# Substitutions in a nanobody against Vibrio phosphoserine phosphatase 1

The target is phosphoserine phosphatase 1 from Vibrio: MKAERFTIIAIRHGETEWNRIGKAQNQLDSPLTMKGKRQMHNVGRYLATQKSLTLNTIYTSQLGRAISSAKTIARYLKVPVISQMELSEFDSEQQRRTMAIQWIQRVSRHHNNENPILLLGHGDWIKTLASLGTPKQIIETPNNGEILRIDIEV

The starting nanobody, numbered sequentially along its chain: EVQLVESGGGLVQAGGSLRLSCAASGRTDGIFGMGWFRQAPGKERTFVARIAWYDDSTYYADSVKGRFTISRDNAKNTVYLQMNSLKPEDTAIYYCAAGGLSYSSGGYEYWGQGTQVTVSS

The two are predicted to dock like this:
């Protein structure tokens, strides 16, 4: 079987009120702070200037902080936002790993390998995704608004 | 294609300072930031610091926090690493990298050739 390789551009949602005070959100939610909104505007504006990147869709979780973040970026890119259950915040590393593998398999079947896949998600989920990359990336949880490039072979 | 050239390395006594520079040339489209890694003799390459191009945010490895400062010159596509209070443990080849904003080498697409920093007792 020949390996297929594609690039994921992963973005952690903007700062929320609970991020600001250090309170875990998990499956709960809180609104983006003013800083969180600015973070997402900065990301969207920057991505829109990257003419070599063809970004057709933003994949995100069903949690409000992710959807709000993705919609902000989508205004700059003029692309649809698709929420998917696999991208939700899960409690354990094993759950996140299982969901990330399933998500990779699903999106790779429906996506052109020539263009990067844009993911707007949660910190620990992205950390787990990076650990599945080729080469593997062992990282700390990314900061709010951080953009990571993760190459995946399947 | 992006080309990265490091400079500013050398020999310095413990407690001293050095400033590393990394000049980027070529097309930087699709680059989200730049960082510094280092490799001590017989060790794996490890993360030092990185700076994001979209908002100038920075991040440092714990071992250099408070002593090293990463910055950039927006006009010149150049990233700097100001290294203060140097210790013998900082002795390494320092590599500039560009690409994503990973803490691991796997997230960076472009690399410089490295510049030697030697800190003597």
């Amino acid at each position: 079987m020949k390996a297929e390789r594609f690039t994921i551009i992963a973005i952690r949602h903007g700062e929320t009120e609970w991020n600001r005070i250090g309170k875990a959100q998990n499956q709960l939610d809180s609104p983006l702070t003013m800083k969180g909104k600015r973070q997402m505007h900065n990301v969207g504006r920057y991505l829109a200037t990257q003419k070599s990147l063809t970004l057709n869709t933003i994949y995100t979780s069903q949690l409000g902080r992710a959807i709000s973040s993705a919609k902000t970026i989508a205004r700059y890119l003029k692309v649809p936002v698709i929420s998917q259950m696999e991208l939700s915040e899960f409690d354990s590393e094993q759950q996140r790993r299982t969901m990330a593998i399933q998500w990779i398999q699903r999106v790779s079947r429906h996506h052109n390998n020539e263009n990067p896949i844009l993911l707007l998600g949660h910190g620990d989920w992205i950390k787990t995704l990076a650990s599945l990359g080729t080469p593997k990336q062992i990282i700390e949880t990314p900061n709010n608004g951080e953009i990571l490039r993760i190459d995946i072979e399947v | 294609e992006v080309q990265l050239v490091e400079s500013g390395g050398g020999l310095v006594q413990a407690g001293g300072s050095l400033r590393l520079s990394c000049a980027a040339s070529g097309r930087t489209d699709g680059i989200f930031g730049m960082g510094w890694f280092r490799q001590a003799p017989g060790k794996e390459r490890t993360f030092v610091a990185r700076i994001a191009w979209y908002d100038d945010s920075t991040y440092y490895a714990d071992s250099v926090k408070g002593r090293f400062t990463i910055s950039r010159d927006n006009a010149k596509n150049t990233v700097y690493l100001q290294m203060n209070s140097l210790k013998p443990e900082d002795t390494a080849i320092y590599y500039c990298a560009a690409g994503g904003l990973s803490y691991s080498s796997g997230g960076y697409e472009y690399w410089g050739q490295g510049t030697q920093v030697t800190v003597s007792s």

All structures and changes in binding here come from computation, not measurement.

## D29S+Y54L

Q: Is D29S+Y54L predicted to enhance affinity, reduce it or leave it alone?

A: Reduce it, so the starting design stays. Binder D29, in CDR1, hydrogen-bonds to the target's K51 backbone and S52. Binder Y54, in CDR2, lies against target V43, Y46 and I147 and bonds to the backbone of G145 and I147. Serine shortens the first side chain and leucine lacks the second's hydroxyl. With no reliable model of the new complex, either could be responsible.

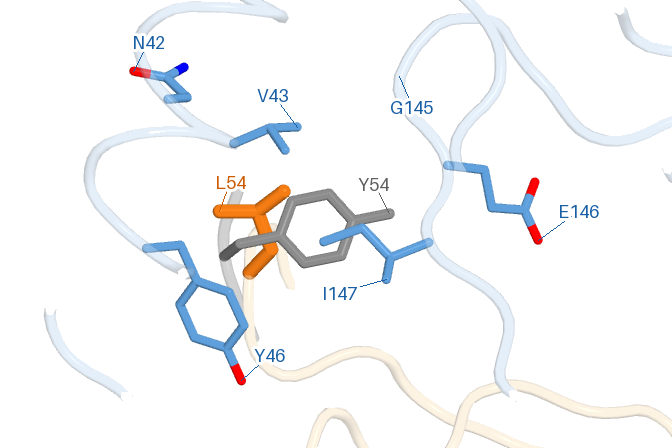
Y54L, with the old side chain gray, the new one orange and target residues, including V43, Y46 and I147, blue. Only one of the repeated predictions is pictured each time, with dashes for its possible hydrogen bonds; only those that persist from model to model count as bonds in the text.

## D29T+S104H

Q: What binding outcome do we expect from D29T+S104H, relative to the best design so far?

A: Likely impaired. Threonine removes the carboxylate beside target K51 and S52, while histidine enlarges a CDR3 residue resting against target Q137. Their new positions are uncertain, and their effects cannot be separated.

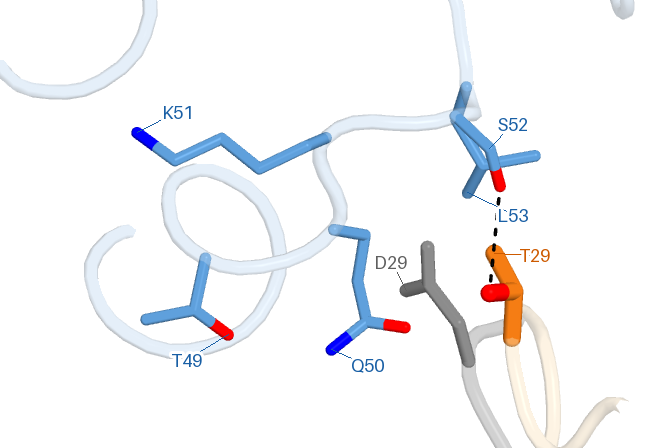
D29T beside target Q50, K51 and S52.

## S102G

Q: Would the nanobody bind better or worse after S102G?

A: Neither; predicted binding is similar, and serine stays. This CDR3 residue hydrogen-bonds to target Q137, whereas glycine makes no lasting contact. The bond seems worth little, perhaps because water can replace it.

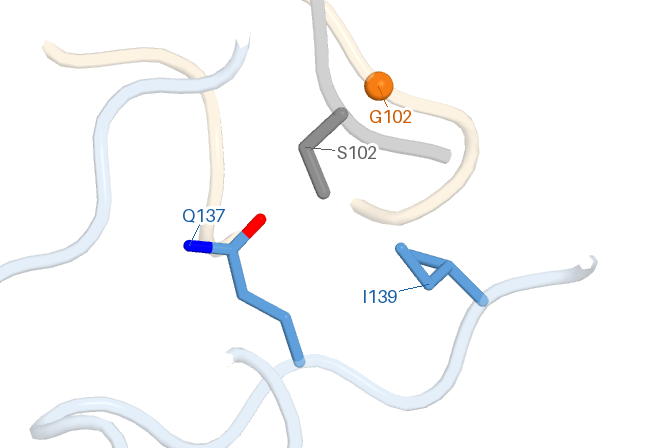
S102G near target Q137 and I139.

## G30L+S102I

Q: Is it fair to say that G30L+S102I outperforms the best design so far?

A: No, it is predicted to bind far worse. Binder G30, in CDR1, hydrogen-bonds through its backbone to target Q50, and leucine may not suit the loop's shape there. Isoleucine cannot keep the serine's bond to target Q137. That bond already looks dispensable, but without a dependable structure, added bulk at either position remains suspect.

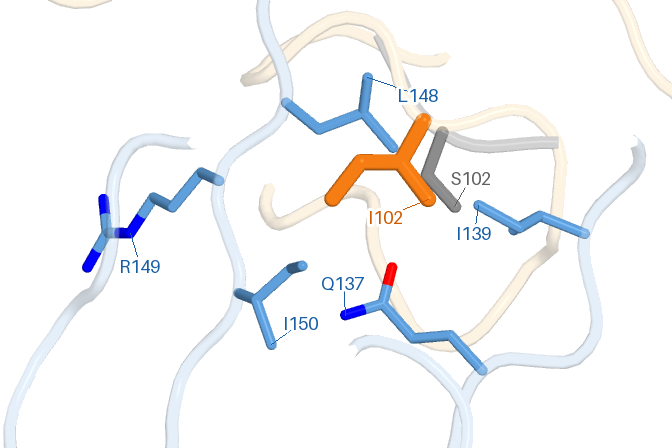
S102I near target Q137, I139 and L148.

## F32Y

Q: How should we classify F32Y: affinity-enhancing, reducing or neutral?

A: Strongly reducing, by prediction. Binder F32, in CDR1, nestles among target I9, Y46, L47, L53 and I147. Tyrosine adds only a hydroxyl, yet the variant finds no convincing fit. This hydrophobic pocket probably lacks either room or a partner for a polar group.

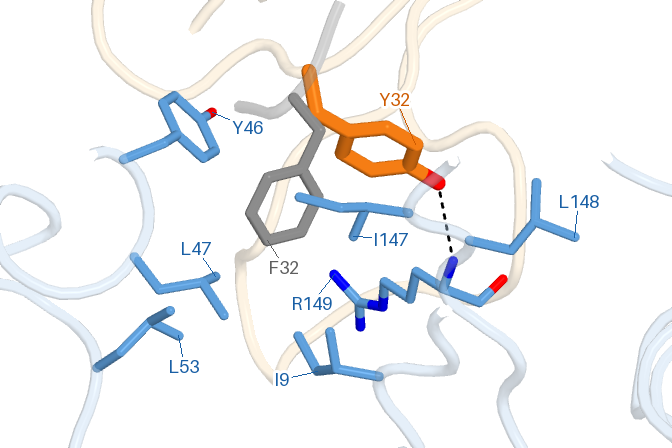
F32Y among target I9, Y46, L47, L53 and I147.

## G30R

Q: How is G30R expected to bind, compared with the best design so far?

A: Likely much more weakly. Arginine could in principle keep the backbone bond to target Q50, but no trustworthy arrangement emerges. With only this position changed, we can infer that it needs glycine's small size or backbone freedom.

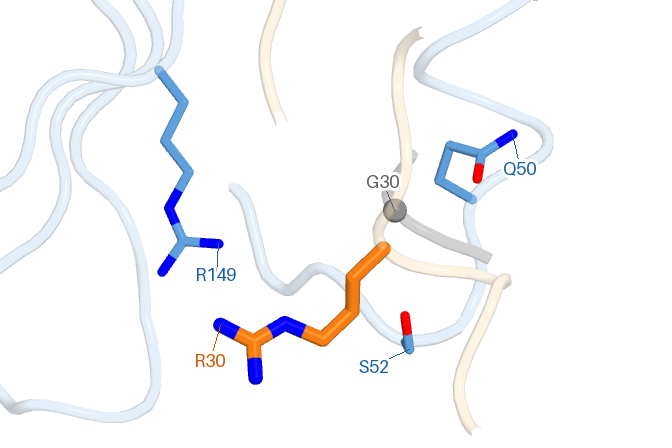
G30R near target Q50, S52 and R149.

## F32V+Y103F

Q: Does binding get better or worse with F32V+Y103F?

A: Far worse, the prediction says. Valine is hydrophobic but probably too short to fill the phenylalanine's pocket. Binder Y103, in CDR3, lies against target I139 and E140 and loses only its hydroxyl. The pocket is the likelier problem, though the paired substitutions and an uncertain structure leave that unproven.

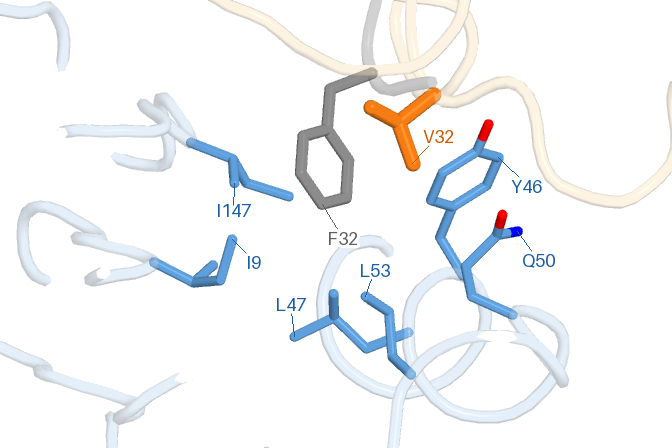
F32V among target I9, Y46, L47, L53 and I147.

## S102H+E109W

Q: Can we say that S102H+E109W binds better than the best design so far?

A: No, predicted binding is on par, and neither substitution is kept. Histidine exchanges the hydrogen bond to target Q137 for contact with target I139 and L148. Tryptophan, also in CDR3, replaces a salt bridge to target R149 with packing against that arginine. Gains and losses may roughly cancel.

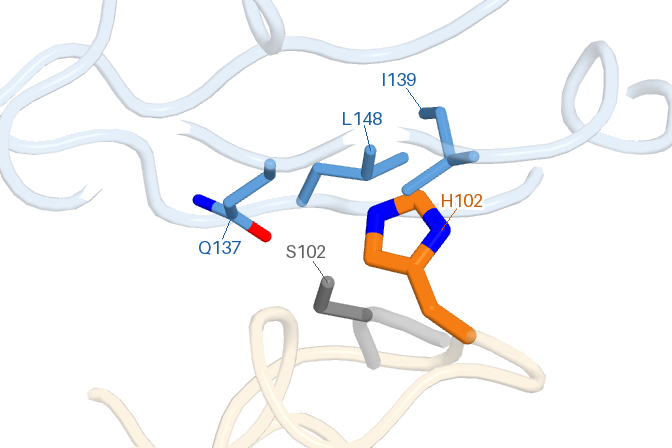
S102H beside target Q137, I139 and L148.

## Y54D

Q: Does Y54D count as enhancing, reducing or neutral for affinity?

A: It sharply reduces computed affinity. Aspartate removes the ring that covers target V43, Y46 and I147 and would bring a negative charge near target E146. Both are plausible penalties, although the new side chain cannot be placed with confidence.

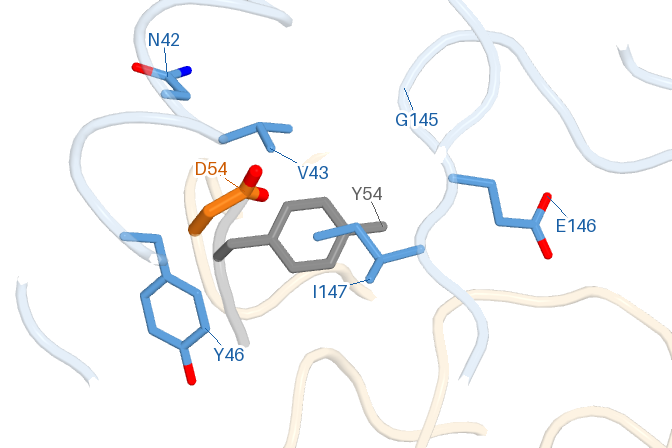
Y54D near target V43, Y46, E146 and I147.

## I31V+Y59N

Q: What should we expect of I31V+Y59N against the best design so far?

A: Binding is predicted to suffer. Binder I31, in CDR1, bonds to target Y46 through its backbone, which valine shares, and binder Y59, in CDR2, only grazes target E140. These contacts do not explain the loss, and the variant's placement is unresolved.

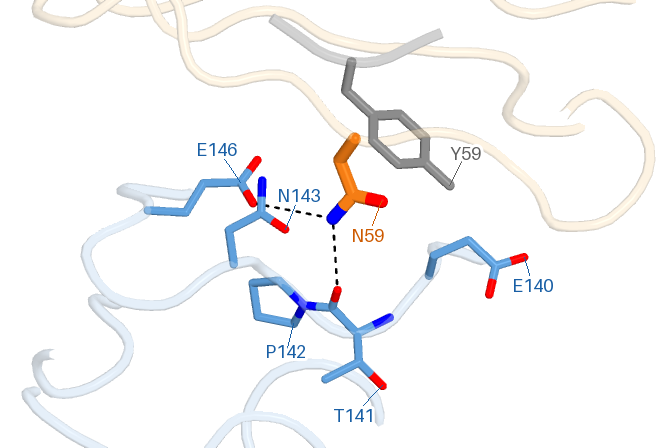
Y59N near target E140, N143 and E146.

## G30N+G106S

Q: Would G30N+G106S make the nanobody bind better or worse?

A: Much worse, as modelled. Binder G106, in CDR3, only brushes target P135 and Q137, while binder G30 bonds to target Q50. No clear structure separates their effects, but asparagine joins leucine and arginine in suggesting that position 30 needs glycine.

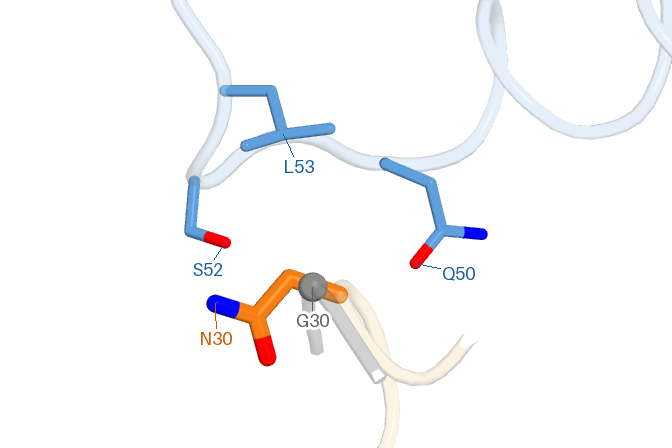
G30N beside target Q50, S52 and L53.

## D29Y

Q: Is it true that D29Y outperforms the best design so far?

A: No, its predicted binding falls far short. Aspartate offers compact hydrogen-bond acceptors to the target loop at K51 and S52. A bulky tyrosine presumably cannot reproduce that geometry, though where it would sit is unclear. The earlier serine and threonine variants also fit a preference for aspartate.

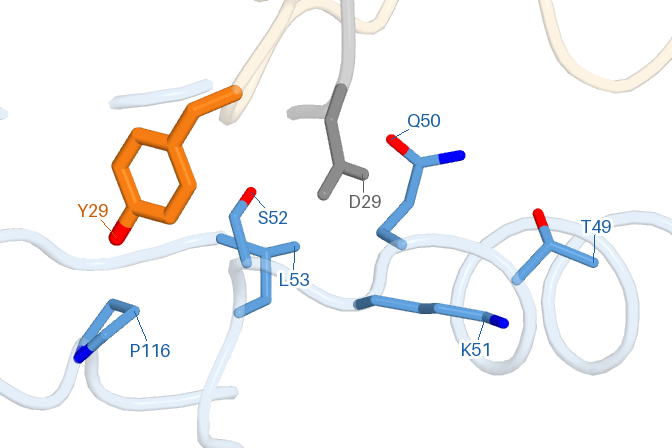
D29Y beside target Q50, K51 and S52.

## E109Y

Q: Where does E109Y belong: affinity-enhancing, reducing or neutral?

A: Neutral in the prediction, so we still hold the starting design. Tyrosine gives up the salt bridge and leans against target R149, as tryptophan does. Aromatic rings pair well with arginine, which may compensate for the lost charge.

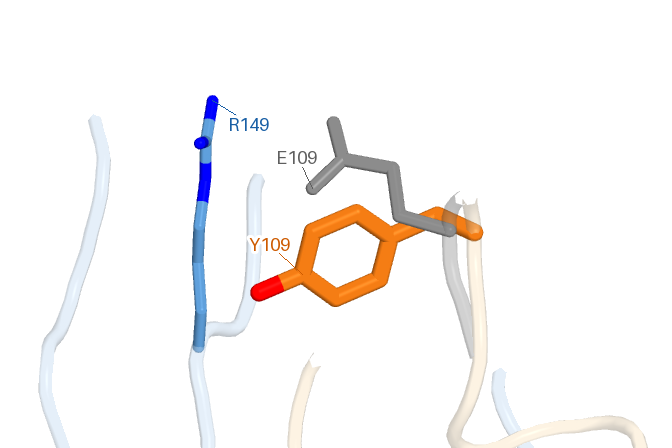
E109Y beside target R149, with the old binder laid onto the new pose.

## L101G+G106N

Q: What is the expected outcome of L101G+G106N, relative to the best design so far?

A: Predicted binding is greatly improved, and both CDR3 substitutions carry forward. Glycine gives up leucine's contact with target E146. Asparagine rests against target P135 and hydrogen-bonds to the backbone of target K136, engaging a loop that binder G106 hardly reaches. Elsewhere, binder F32 gains contact with target R149, and binder Y54 with target E146. The amide may anchor CDR3 while removing leucine lets the interface settle, but neither is tested alone.

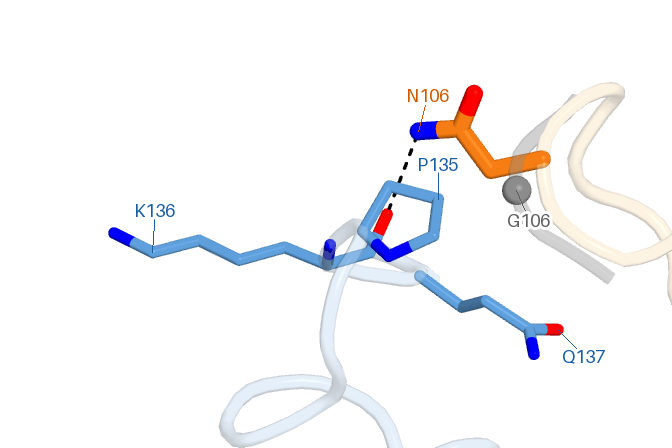
G106N beside target P135, K136 and Q137.

## A52Q+Y103S

Q: Would this new design bind better or worse after A52Q+Y103S?

A: Better, according to the prediction, and both are kept. In CDR2, alanine has no stable contact, whereas the longer glutamine hydrogen-bonds to the backbone of target I147. Binder Y103 by now lies against and bonds to target E146; serine gives that up and merely skims target I139.

The neighbours adjust too. Binder Y54 gains contact with target N42 and V43, leaves target E146, and moves its backbone partner from target I147 to G145. Binder D55 loses touch with target N42. The benefit could come from either substitution or from this rearrangement.

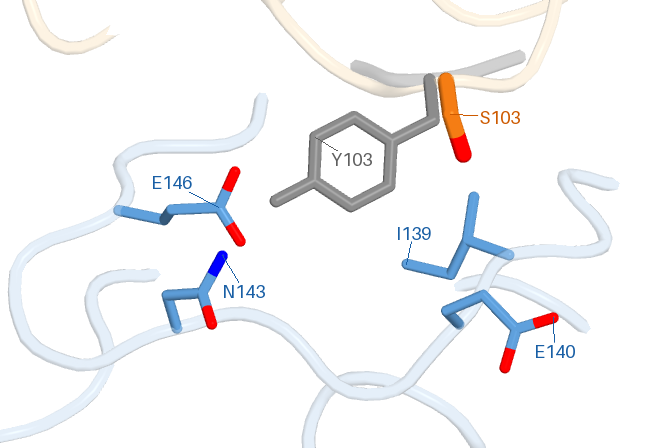
Y103S near target I139, E140, N143 and E146.

## W53P

Q: Is it accurate to say that W53P outperforms the best design so far?

A: Yes, it is predicted to bind better, and proline is kept. Both residues sit against target Y46, so that contact does not need a large ring. Binder Y54 regains target E146 and its bond to the I147 backbone, and binder D55 returns to target N42. Meanwhile, binder Q52 loses its bond to target I147, binder D29 its packing against target K51, and binder F32 its contact with target L53. Proline restricts the backbone and may hold CDR2 in a helpful shape, though these mixed changes do not settle the cause.

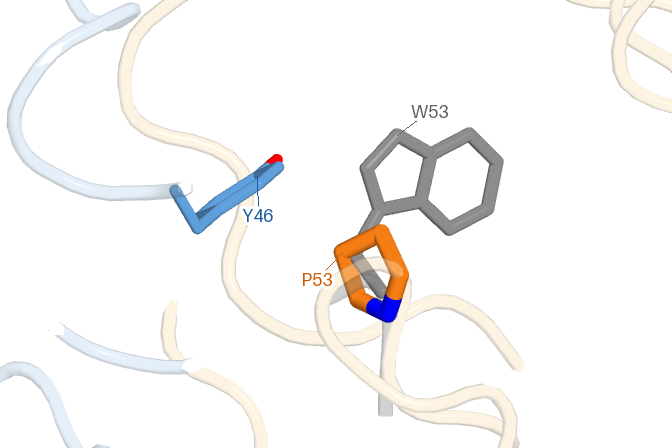
W53P against target Y46.

## A52Q+W53P+L101G+Y103S+G106N

The best design overall carries these substitutions. It is predicted to bind far better than the start, with a confidently modelled interface.

Its sequence: EVQLVESGGGLVQAGGSLRLSCAASGRTDGIFGMGWFRQAPGKERTFVARIQPYDDSTYYADSVKGRFTISRDNAKNTVYLQMNSLKPEDTAIYYCAAGGGSSSSNGYEYWGQGTQVTVSS

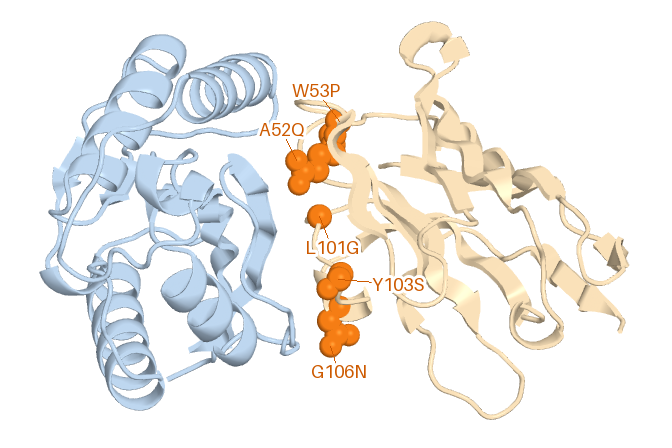
The final complex, with the target pale blue, the binder pale orange and side chains that differ from the start as orange spheres.

## What this target wants from a binder

The predictions favor preserving the binder's CDR1: aspartate at 29 for the target loop around S52, glycine at 30, and phenylalanine at 32 for the hydrophobic pocket. In CDR2 they favor tyrosine at 54, which combines ring packing with a bond to the target backbone, and proline beside it at 53. Binder R50 keeps its salt bridge to target E146, though its importance is untested.

CDR3 offers more freedom. The predictions favor glycine at 101 together with asparagine at 106, which reaches the target's K136 backbone. They also favor serine at 103 together with glutamine at CDR2 position 52, although the glutamine's bond does not persist. Binder position 102 tolerates glycine or histidine, and 109 can meet target R149 with either an acid or an aromatic ring.

What the predictions discourage is replacing the binder's D29, adding a side chain at 30, making 32 polar or probably smaller, and removing the ring at 54.